Nanobody variants against an ArsR family transcriptional regulator

The target is an ArsR family transcriptional regulator from Campylobacterales.

Target sequence: MDINEKVLLLAILKKESNETLNDIVLKLEDTGLFSLKEGKKLLKKLKAEQFISDSFLTLKGEAIAKNVEQEFKI

Starting nanobody, numbered sequentially rather than by an antibody scheme: QVQLVESGGGLVQPGGSLRLSCAASGFTFDYSVMTWVRQAPGKGPEWIADIGLAGTTRRDDSTKGRFTISRDNAKNTLYLQMTSLKPEDTALYYCTARELDLSSFRVSSIYRGPGTQVTVSS

In silico complex, binder last:
Amino acid sequence: MDINEKVLLLAILKKESNETLNDIVLKLEDTGLFSLKEGKKLLKKLKAEQFISDSFLTLKGEAIAKNVEQEFKI
Amino acid sequence: QVQLVESGGGLVQPGGSLRLSCAASGFTFDYSVMTWVRQAPGKGPEWIADIGLAGTTRRDDSTKGRFTISRDNAKNTLYLQMTSLKPEDTALYYCTARELDLSSFRVSSIYRGPGTQVTVSS
Repeated sequence: MDINEKVLLLAILKKESNETLNDIVLKLEDTGLFSLKEGKKLLKKLKAEQFISDSFLTLKGEAIAKNVEQEFKI
Repeated sequence: QVQLVESGGGLVQPGGSLRLSCAASGFTFDYSVMTWVRQAPGKGPEWIADIGLAGTTRRDDSTKGRFTISRDNAKNTLYLQMTSLKPEDTALYYCTARELDLSSFRVSSIYRGPGTQVTVSS
């Protein structure tokens, strides 16, 4: 899993309840991490891998995101 | 002490090539979005390209196909490979770093180097 996927997944884990997944992609695009097109492609990939369902992390997605959190020591 | 130090500039003939380097220290290069910017005399700064943490790039159309941004995280170094240089490419070239805070997902710091001069002339 590349670092952009890890950062996106971690940001979704920590998102506020009033934020959509698109809001998270836009927030990260604003930092310069990736373009909007790249962010949307990564989001589609996470959905295809079933880390995300119905705009929420699955149990699988949450487990991976928590491993990423530990890897970054945050 | 944060440092960004550009090198590799100089005088080159039209159609020539140069490779610029930006050596970084004193911050977390791996968690920084890196940028090349140029500024010609009498003009405002012109964004050239960004490179994200995973090495994915965005670039301006005016240098598309001639300039390639890259990074080597092991050496804390950003690169700009320039080819087919034109007199209008004459400028001060400098790098910037946007360091990310992975707890807030925001830019925590912005750093800029002093730049390296590129002069394209016959």

All structures and binding effects described here are computed predictions, not experimental measurements.

1. The A54G and F105N mutations seem to hurt predicted binding. In the starting binder, Ala54 of CDR2 rests against target Asp2 and Asn4, while Phe105 of CDR3 lies among target Val7, Leu10, Ala11, Lys14 and Leu28. The variant has no reliable pose. A small polar amide is probably a poor substitute for a ring on this largely nonpolar surface, although the effect of G54 cannot be separated from it. The start remains the running best.

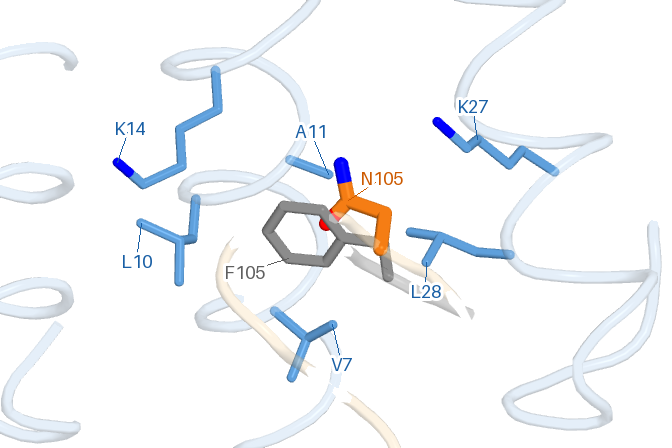
F105N near target Val7, Leu10, Ala11 and Leu28, with the old side chain in gray, the new one in orange and target residues in blue. Each close-up shows one of several predicted models, with close polar atoms joined by dashes; the text follows the consensus of the predictions, so the two can differ.

2. The modelled interaction between the target and the G52F, T56K variant suffers greatly. In CDR2 of the running best, Gly52 grazes target Leu33 and Thr56 lies against target Glu38. A lysine might be expected to suit that acidic neighbour, but the variant cannot be placed with confidence. Crowding by the new phenyl ring is one possible cause. Neither mutation is kept.

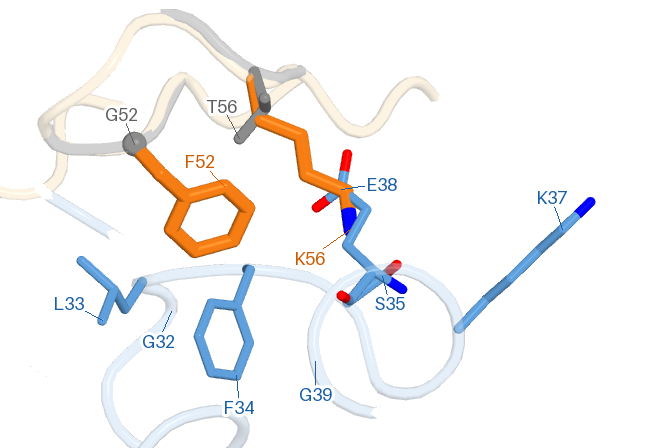
G52F and T56K laid onto the earlier design's pose, near target Gly32, Leu33, Phe34 and Glu38.

3. For G52T with S104W, the predicted change in binding is a large increase. Binder Thr52 brushes target Gly32 as well as Leu33, while position 104 in CDR3 has no lasting target contact as either serine or tryptophan. Binder Tyr31 loses its packing with target Ile3, as does binder Ala54 with target Asp2 and Asn4. These contacts do not explain the gain. Both mutations pass into the new running best.

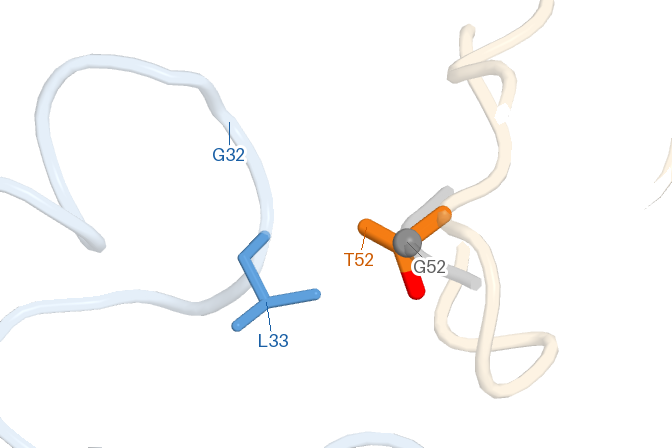
G52T beside target Gly32 and Leu33.

4. The S103L and R106T mutations appear to weaken computed binding. Binder Ser103 lightly touches target Lys14 and Ile74, whereas the leucine finds no steady partner in this variant. Binder position 106 stays in marginal contact with target Thr31. Such small differences in CDR3 do not show which mutation is responsible, and the running best stands.

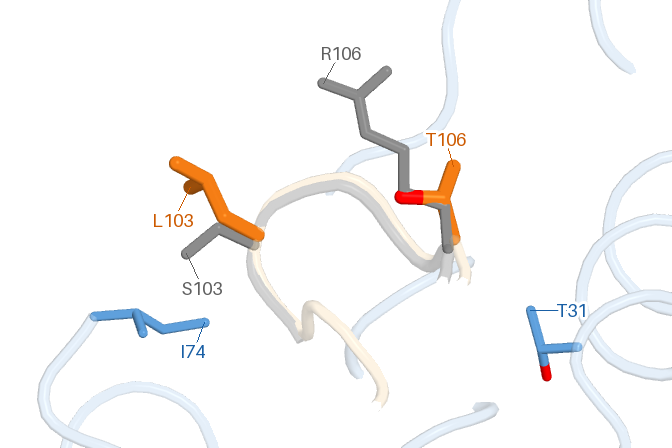
S103L and R106T with target Thr31 and Ile74.

5. The predicted interaction of the V33L, T52A variant with the target suffers. Binder Leu33 in CDR1 sits against target Gly32 just as the valine does, and binder Ala52 keeps the threonine's glancing contact with target Gly32 and Leu33. The β-branched residues may fit this target loop better, but the unchanged contacts offer no clear reason. The binder retains Val33 and Thr52.

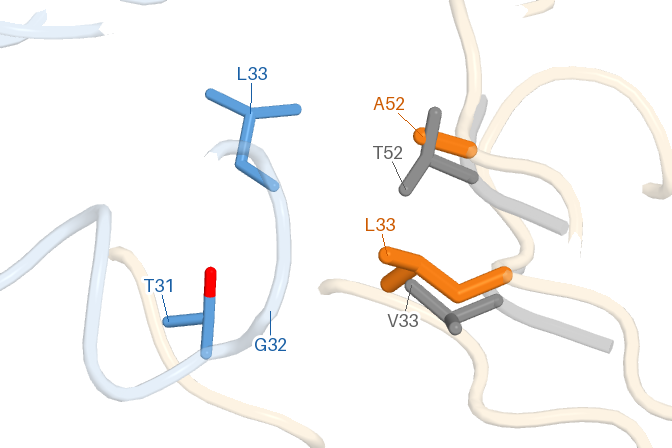
V33L and T52A beside target Thr31, Gly32 and Leu33.

6. For Y31H with L100N, computed binding shows a large decrease. In the running best, Tyr31 of CDR1 meets target Phe72, and Leu100 of CDR3 covers target Thr31 and Leu33. No dependable arrangement emerges for the variant. Asparagine is close to leucine in size but costly to bury without hydrogen-bond partners, which may account for part of the loss. Both mutations are dropped.

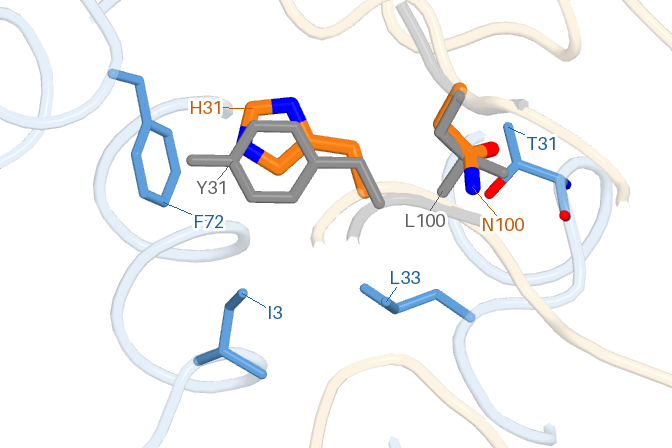
L100N and Y31H with target Ile3, Thr31, Leu33 and Phe72.

7. The L100I and S103L mutations seem to help predicted binding. Binder Ile100 preserves the packing against target Thr31 and Leu33. Binder Leu103 replaces the serine's faint contacts with packing against target Phe72 and Lys73, and its backbone forms a hydrogen bond to target Lys14. The same leucine makes no steady contact in variant 4, so its value apparently depends on the surrounding CDR3 residues. This variant becomes the running best.

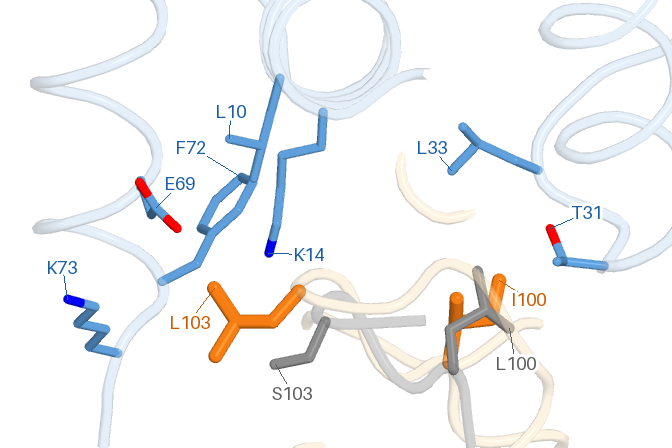
S103L and L100I among target Lys14, Thr31, Leu33, Phe72 and Lys73.

8. With L53I and L103W, the modelled interaction suffers badly. Binder Ile53 in CDR2 meets target Ile3 and Leu33, as the leucine does. Binder Trp103 lies against target Lys14 and Ile74, giving up the backbone hydrogen bond and the packing with target Phe72 and Lys73. The indole may be too large for the leucine's site, though altered branching at position 53 could also matter. Both leucines stay.

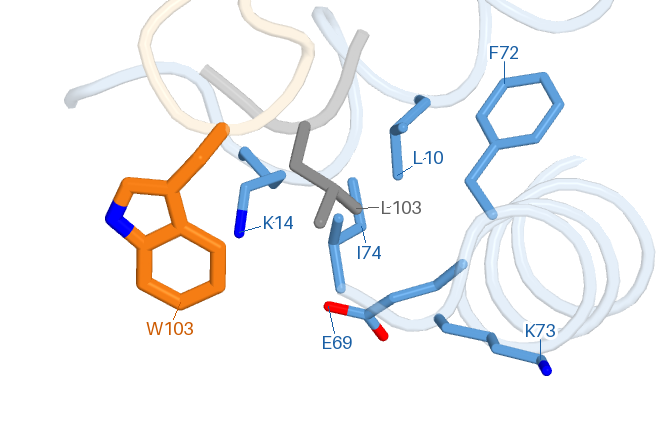
L103W near target Lys14, Phe72, Lys73 and Ile74.

9. For W104R with S109G, the expected change in binding is an increase. In the running best, Trp104 now leans on target Lys14, but the arginine that replaces it has no persistent target contact. Neither serine nor glycine has one at binder position 109. The contacts leave the improvement unexplained, and an effect on CDR3 conformation is only a possibility. Both mutations are carried forward in the running best.

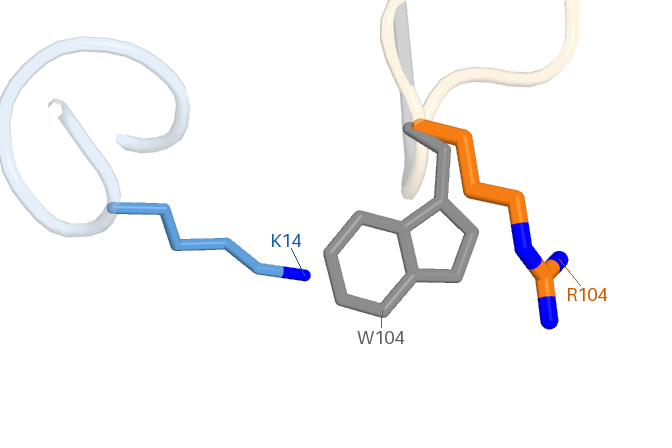
W104R beside target Lys14.

10. The R98L and L103I mutations appear to hurt predicted binding severely. Binder Arg98 in CDR3 donates hydrogen bonds to the backbone of target Asp30 and Thr31, which a leucine side chain cannot do. Isoleucine at binder position 103 may also disturb the contacts with target Lys14, Phe72 and Lys73. The variant's pose is too uncertain to confirm either explanation, and the running best is unchanged.

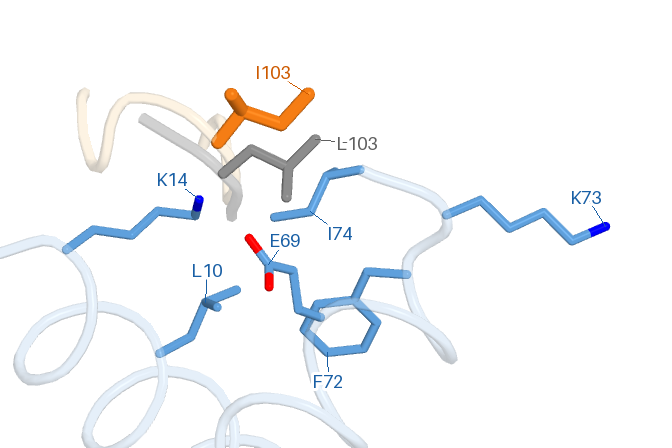
L103I near target Lys14, Phe72 and Lys73.

11. The computed interaction between the target and the L53Y, F105Y variant suffers greatly. In the running best, Leu53 contacts target Ile3 and Leu33, and Phe105 nestles among target Val7, Leu10, Ala11, Lys14, Lys27 and Leu28. Each mutation adds bulk and a hydroxyl group to a mostly hydrocarbon setting. Either could be unwelcome, but there is no trustworthy pose to examine, and neither is kept.

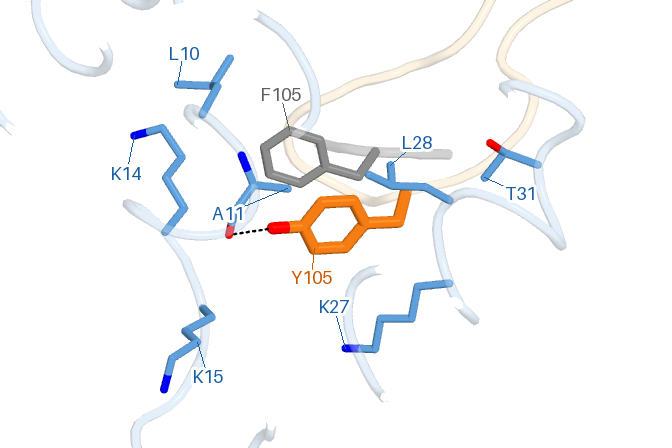
F105Y among target Leu10, Ala11, Lys14, Lys27 and Leu28.

12. For R58Q with F105L, predicted binding falls sharply. Binder Gln58 in CDR2 loses the arginine's slight touch on target Gly32. Binder Leu105 still meets target Ala11 and Leu28 but no longer packs with Val7, Leu10, Lys14 or Lys27, and the hydrogen bond from binder Leu103 to target Lys14 disappears. An underfilled site at position 105 seems the likelier cause. The variant is set aside.

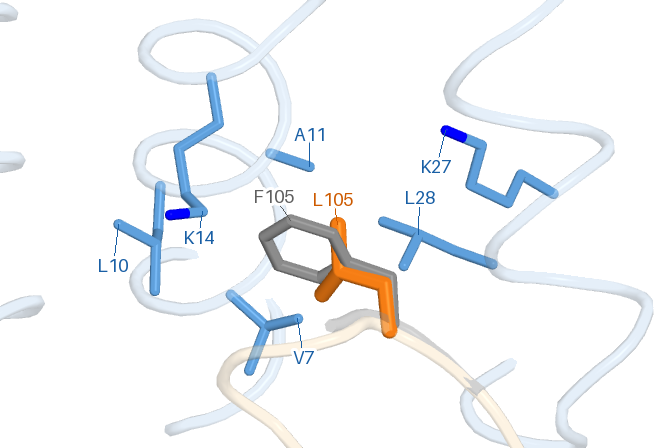
F105L with target Val7, Leu10, Ala11, Lys14, Lys27 and Leu28.

13. The I100L and L102Y mutations seem to do considerable harm to modelled binding. Binder Leu102 in CDR3 bridges target Val7 and Phe72, and the variant yields no credible pose. Leucine at position 100 packs with target Thr31 and Leu33 in earlier running bests, so suspicion falls mainly on the larger, more polar Tyr102, although it is not tested alone. The binder keeps Ile100 and Leu102.

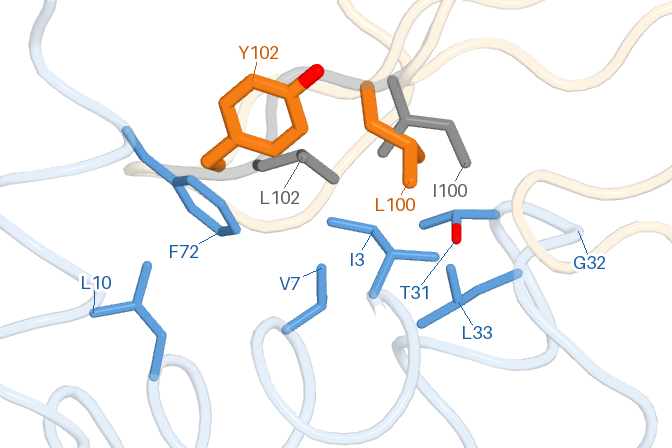
L102Y and I100L near target Val7, Thr31, Leu33 and Phe72.

14. The predicted interaction of the A54S, F105L variant with the target suffers heavily. Binder Ala54 only skims target Ile3 and Asn4, and the serine gains a hydrogen bond to that asparagine. Binder Leu105 again retains only target Ala11 and Leu28 from the ring's set of neighbours. The same loss with a different partner mutation strengthens the inference that leucine fills this site poorly. Neither mutation is adopted.

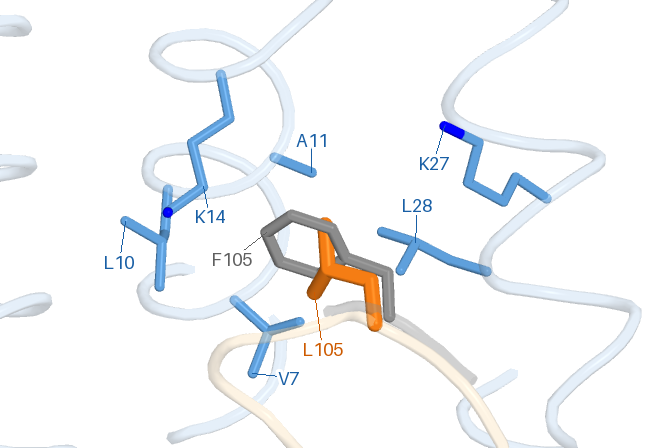
F105L amid target Val7, Leu10, Ala11, Lys14, Lys27 and Leu28.

15. For Y31H with L102P, the computed change in binding is a decrease. Binder His31 settles against target Phe72, whereas the tyrosine in the running best only brushes that residue and target Ile3. Binder Pro102 keeps target Phe72 but loses Val7, and the neighbouring Leu103 loses its hydrogen bond to target Lys14. Proline's shorter reach and constrained backbone plausibly account for both losses. The running best is retained.

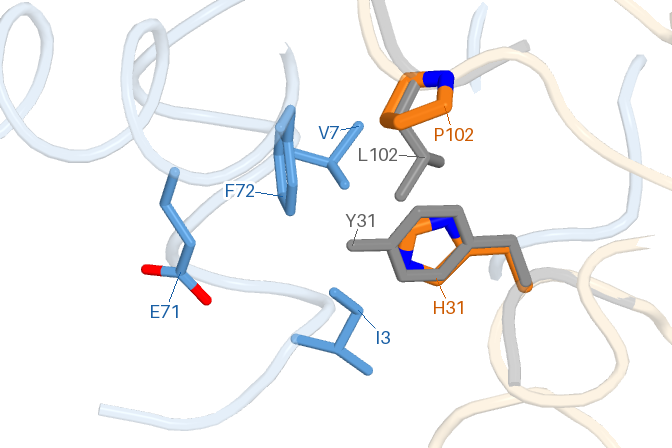
L102P and Y31H with target Ile3, Val7 and Phe72.

16. The R58K and I100F mutations appear to hurt predicted binding greatly. Binder Lys58 loses the arginine's marginal contact, while binder Phe100 spreads over target Gly32 as well as Thr31 and Leu33. Binder Val33 moves from target Gly32 to Leu33, binder Thr52 gains a hydrogen bond to target Asn4, and binder Ala54 reaches target Asp2. However, the hydrogen bonds from binder Arg98 to target Asp30 and from binder Leu103 to target Lys14 are lost. The ring may be accommodated at the expense of more valuable contacts, and the variant is not kept.

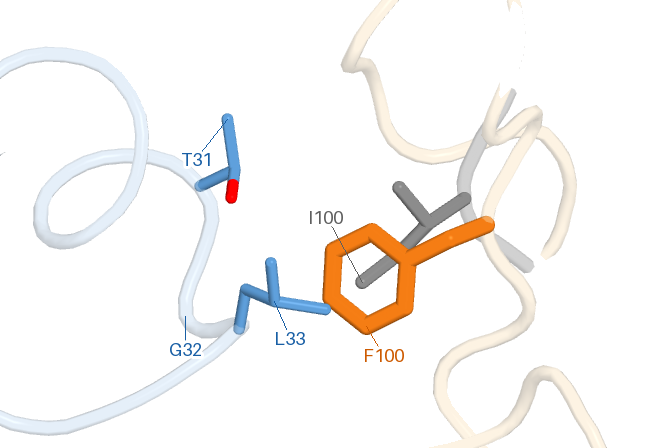
I100F beside target Thr31, Gly32 and Leu33.

17. With I100Y and L102S, the modelled interaction suffers severely. Tyrosine puts a bulky ring where binder Ile100 fits against target Thr31 and Leu33, and serine removes the hydrocarbon with which binder Leu102 spans target Val7 and Phe72. Either could undermine CDR3 packing, but the variant cannot be positioned reliably. The running best stands.

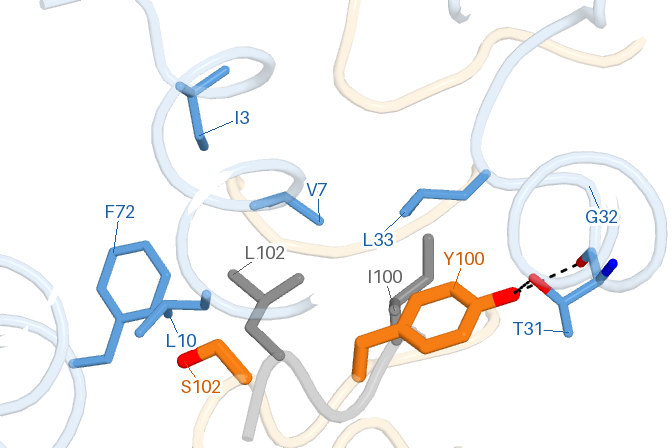
I100Y and L102S near target Val7, Thr31, Leu33 and Phe72.

18. For L53Y with I100S, expected binding shows a large decrease. Binder Tyr53 leaves target Ile3, lies against Thr31 and Leu33, and forms a hydrogen bond to Thr31. Binder Ser100 keeps target Thr31 but loses Leu33. The whole binder shifts, bringing its Thr52 and Ala54 against target Leu33 and Ile3, respectively, and letting its Arg58 bond to the backbone of target Gly32. In exchange, CDR3 loses the hydrogen bonds from Arg98 to target Thr31 and from Leu103 to target Lys14, along with the packing of Leu102 against target Val7. The new CDR2 contacts apparently fail to compensate, and both mutations are discarded.

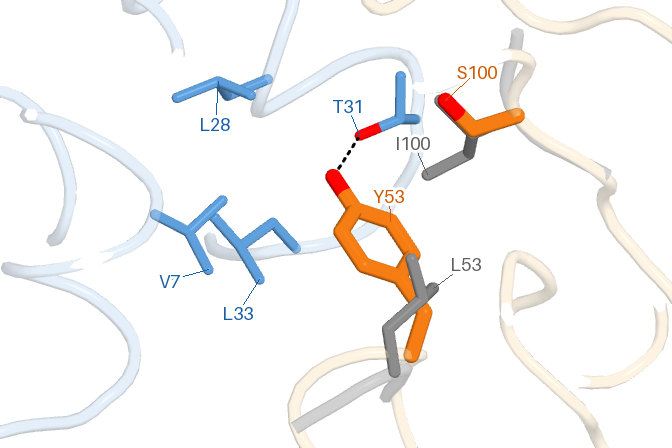
L53Y and I100S, with the old binder laid onto the new pose, near target Val7, Leu28, Thr31 and Leu33.

19. The T52L and F105M mutations seem to weaken predicted binding greatly. Binder Leu52 extends the threonine's light contacts to target Phe34 and Glu38 without packing firmly. Binder Met105 holds target Leu10, Ala11 and Leu28 but loses Val7, Lys14 and Lys27. Elsewhere, binder Leu102 gains target Ile3 and binder Val33 loses target Gly32. A flexible thioether probably cannot replace the broad face of the ring, though Leu52 may share the blame. Neither mutation is carried forward.

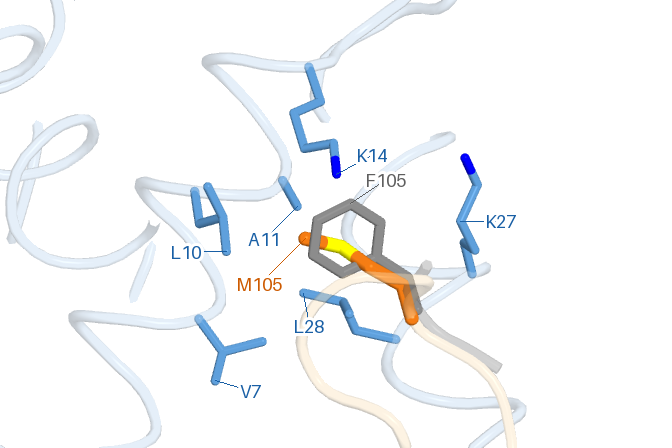
F105M among target Val7, Leu10, Ala11, Lys14, Lys27 and Leu28.

The best design overall is variant 9, which has a confidently modelled interface and is predicted to bind far better than the start. It differs from the start by G52T, L100I, S103L, S104R and S109G.

Final sequence: QVQLVESGGGLVQPGGSLRLSCAASGFTFDYSVMTWVRQAPGKGPEWIADITLAGTTRRDDSTKGRFTISRDNAKNTLYLQMTSLKPEDTALYYCTAREIDLLRFRVSGIYRGPGTQVTVSS

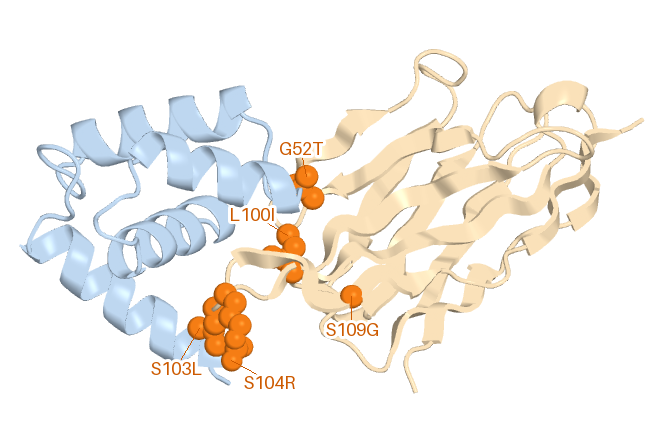
The whole final complex, with the target in pale blue, the binder in pale orange and the side chains that differ from the start as orange spheres.

The predictions favor a binder whose CDR3 lays closely fitted nonpolar side chains across the target's helices. Phenylalanine is preferred at binder position 105, where it covers target Val7, Leu10, Ala11, Lys14, Lys27 and Leu28. Medium-sized aliphatic residues suit the nearby binder positions: Ile100 against target Thr31 and Leu33, Leu102 between target Val7 and Phe72, Leu103 against target Phe72 and Lys73, and Val107 on target Thr31. Hydrogen bonds complete this surface, from the side chain of binder Arg98 to the backbone of target Asp30 and Thr31, and from the backbone of binder Leu103 to target Lys14.

Outside CDR3, the favored design places Val33 on target Gly32 and Leu53 against target Ile3 and Leu33, with a compact threonine at position 52. That threonine, like binder Arg104 and Gly109, arrives in a pair whose benefit the contacts do not explain. Since all mutations come in pairs, each single-position preference remains an inference.

The predictions disfavor replacing binder Phe105, even with tyrosine, leucine or methionine, and removing Arg98. They also disfavor aromatic rings at binder positions 52, 53, 100, 102 and 103, small polar residues at 100 and 102, and proline at 102. Extra CDR2 contacts, including hydrogen bonds, bring no net predicted gain when CDR3 loses packing or hydrogen bonds of its own.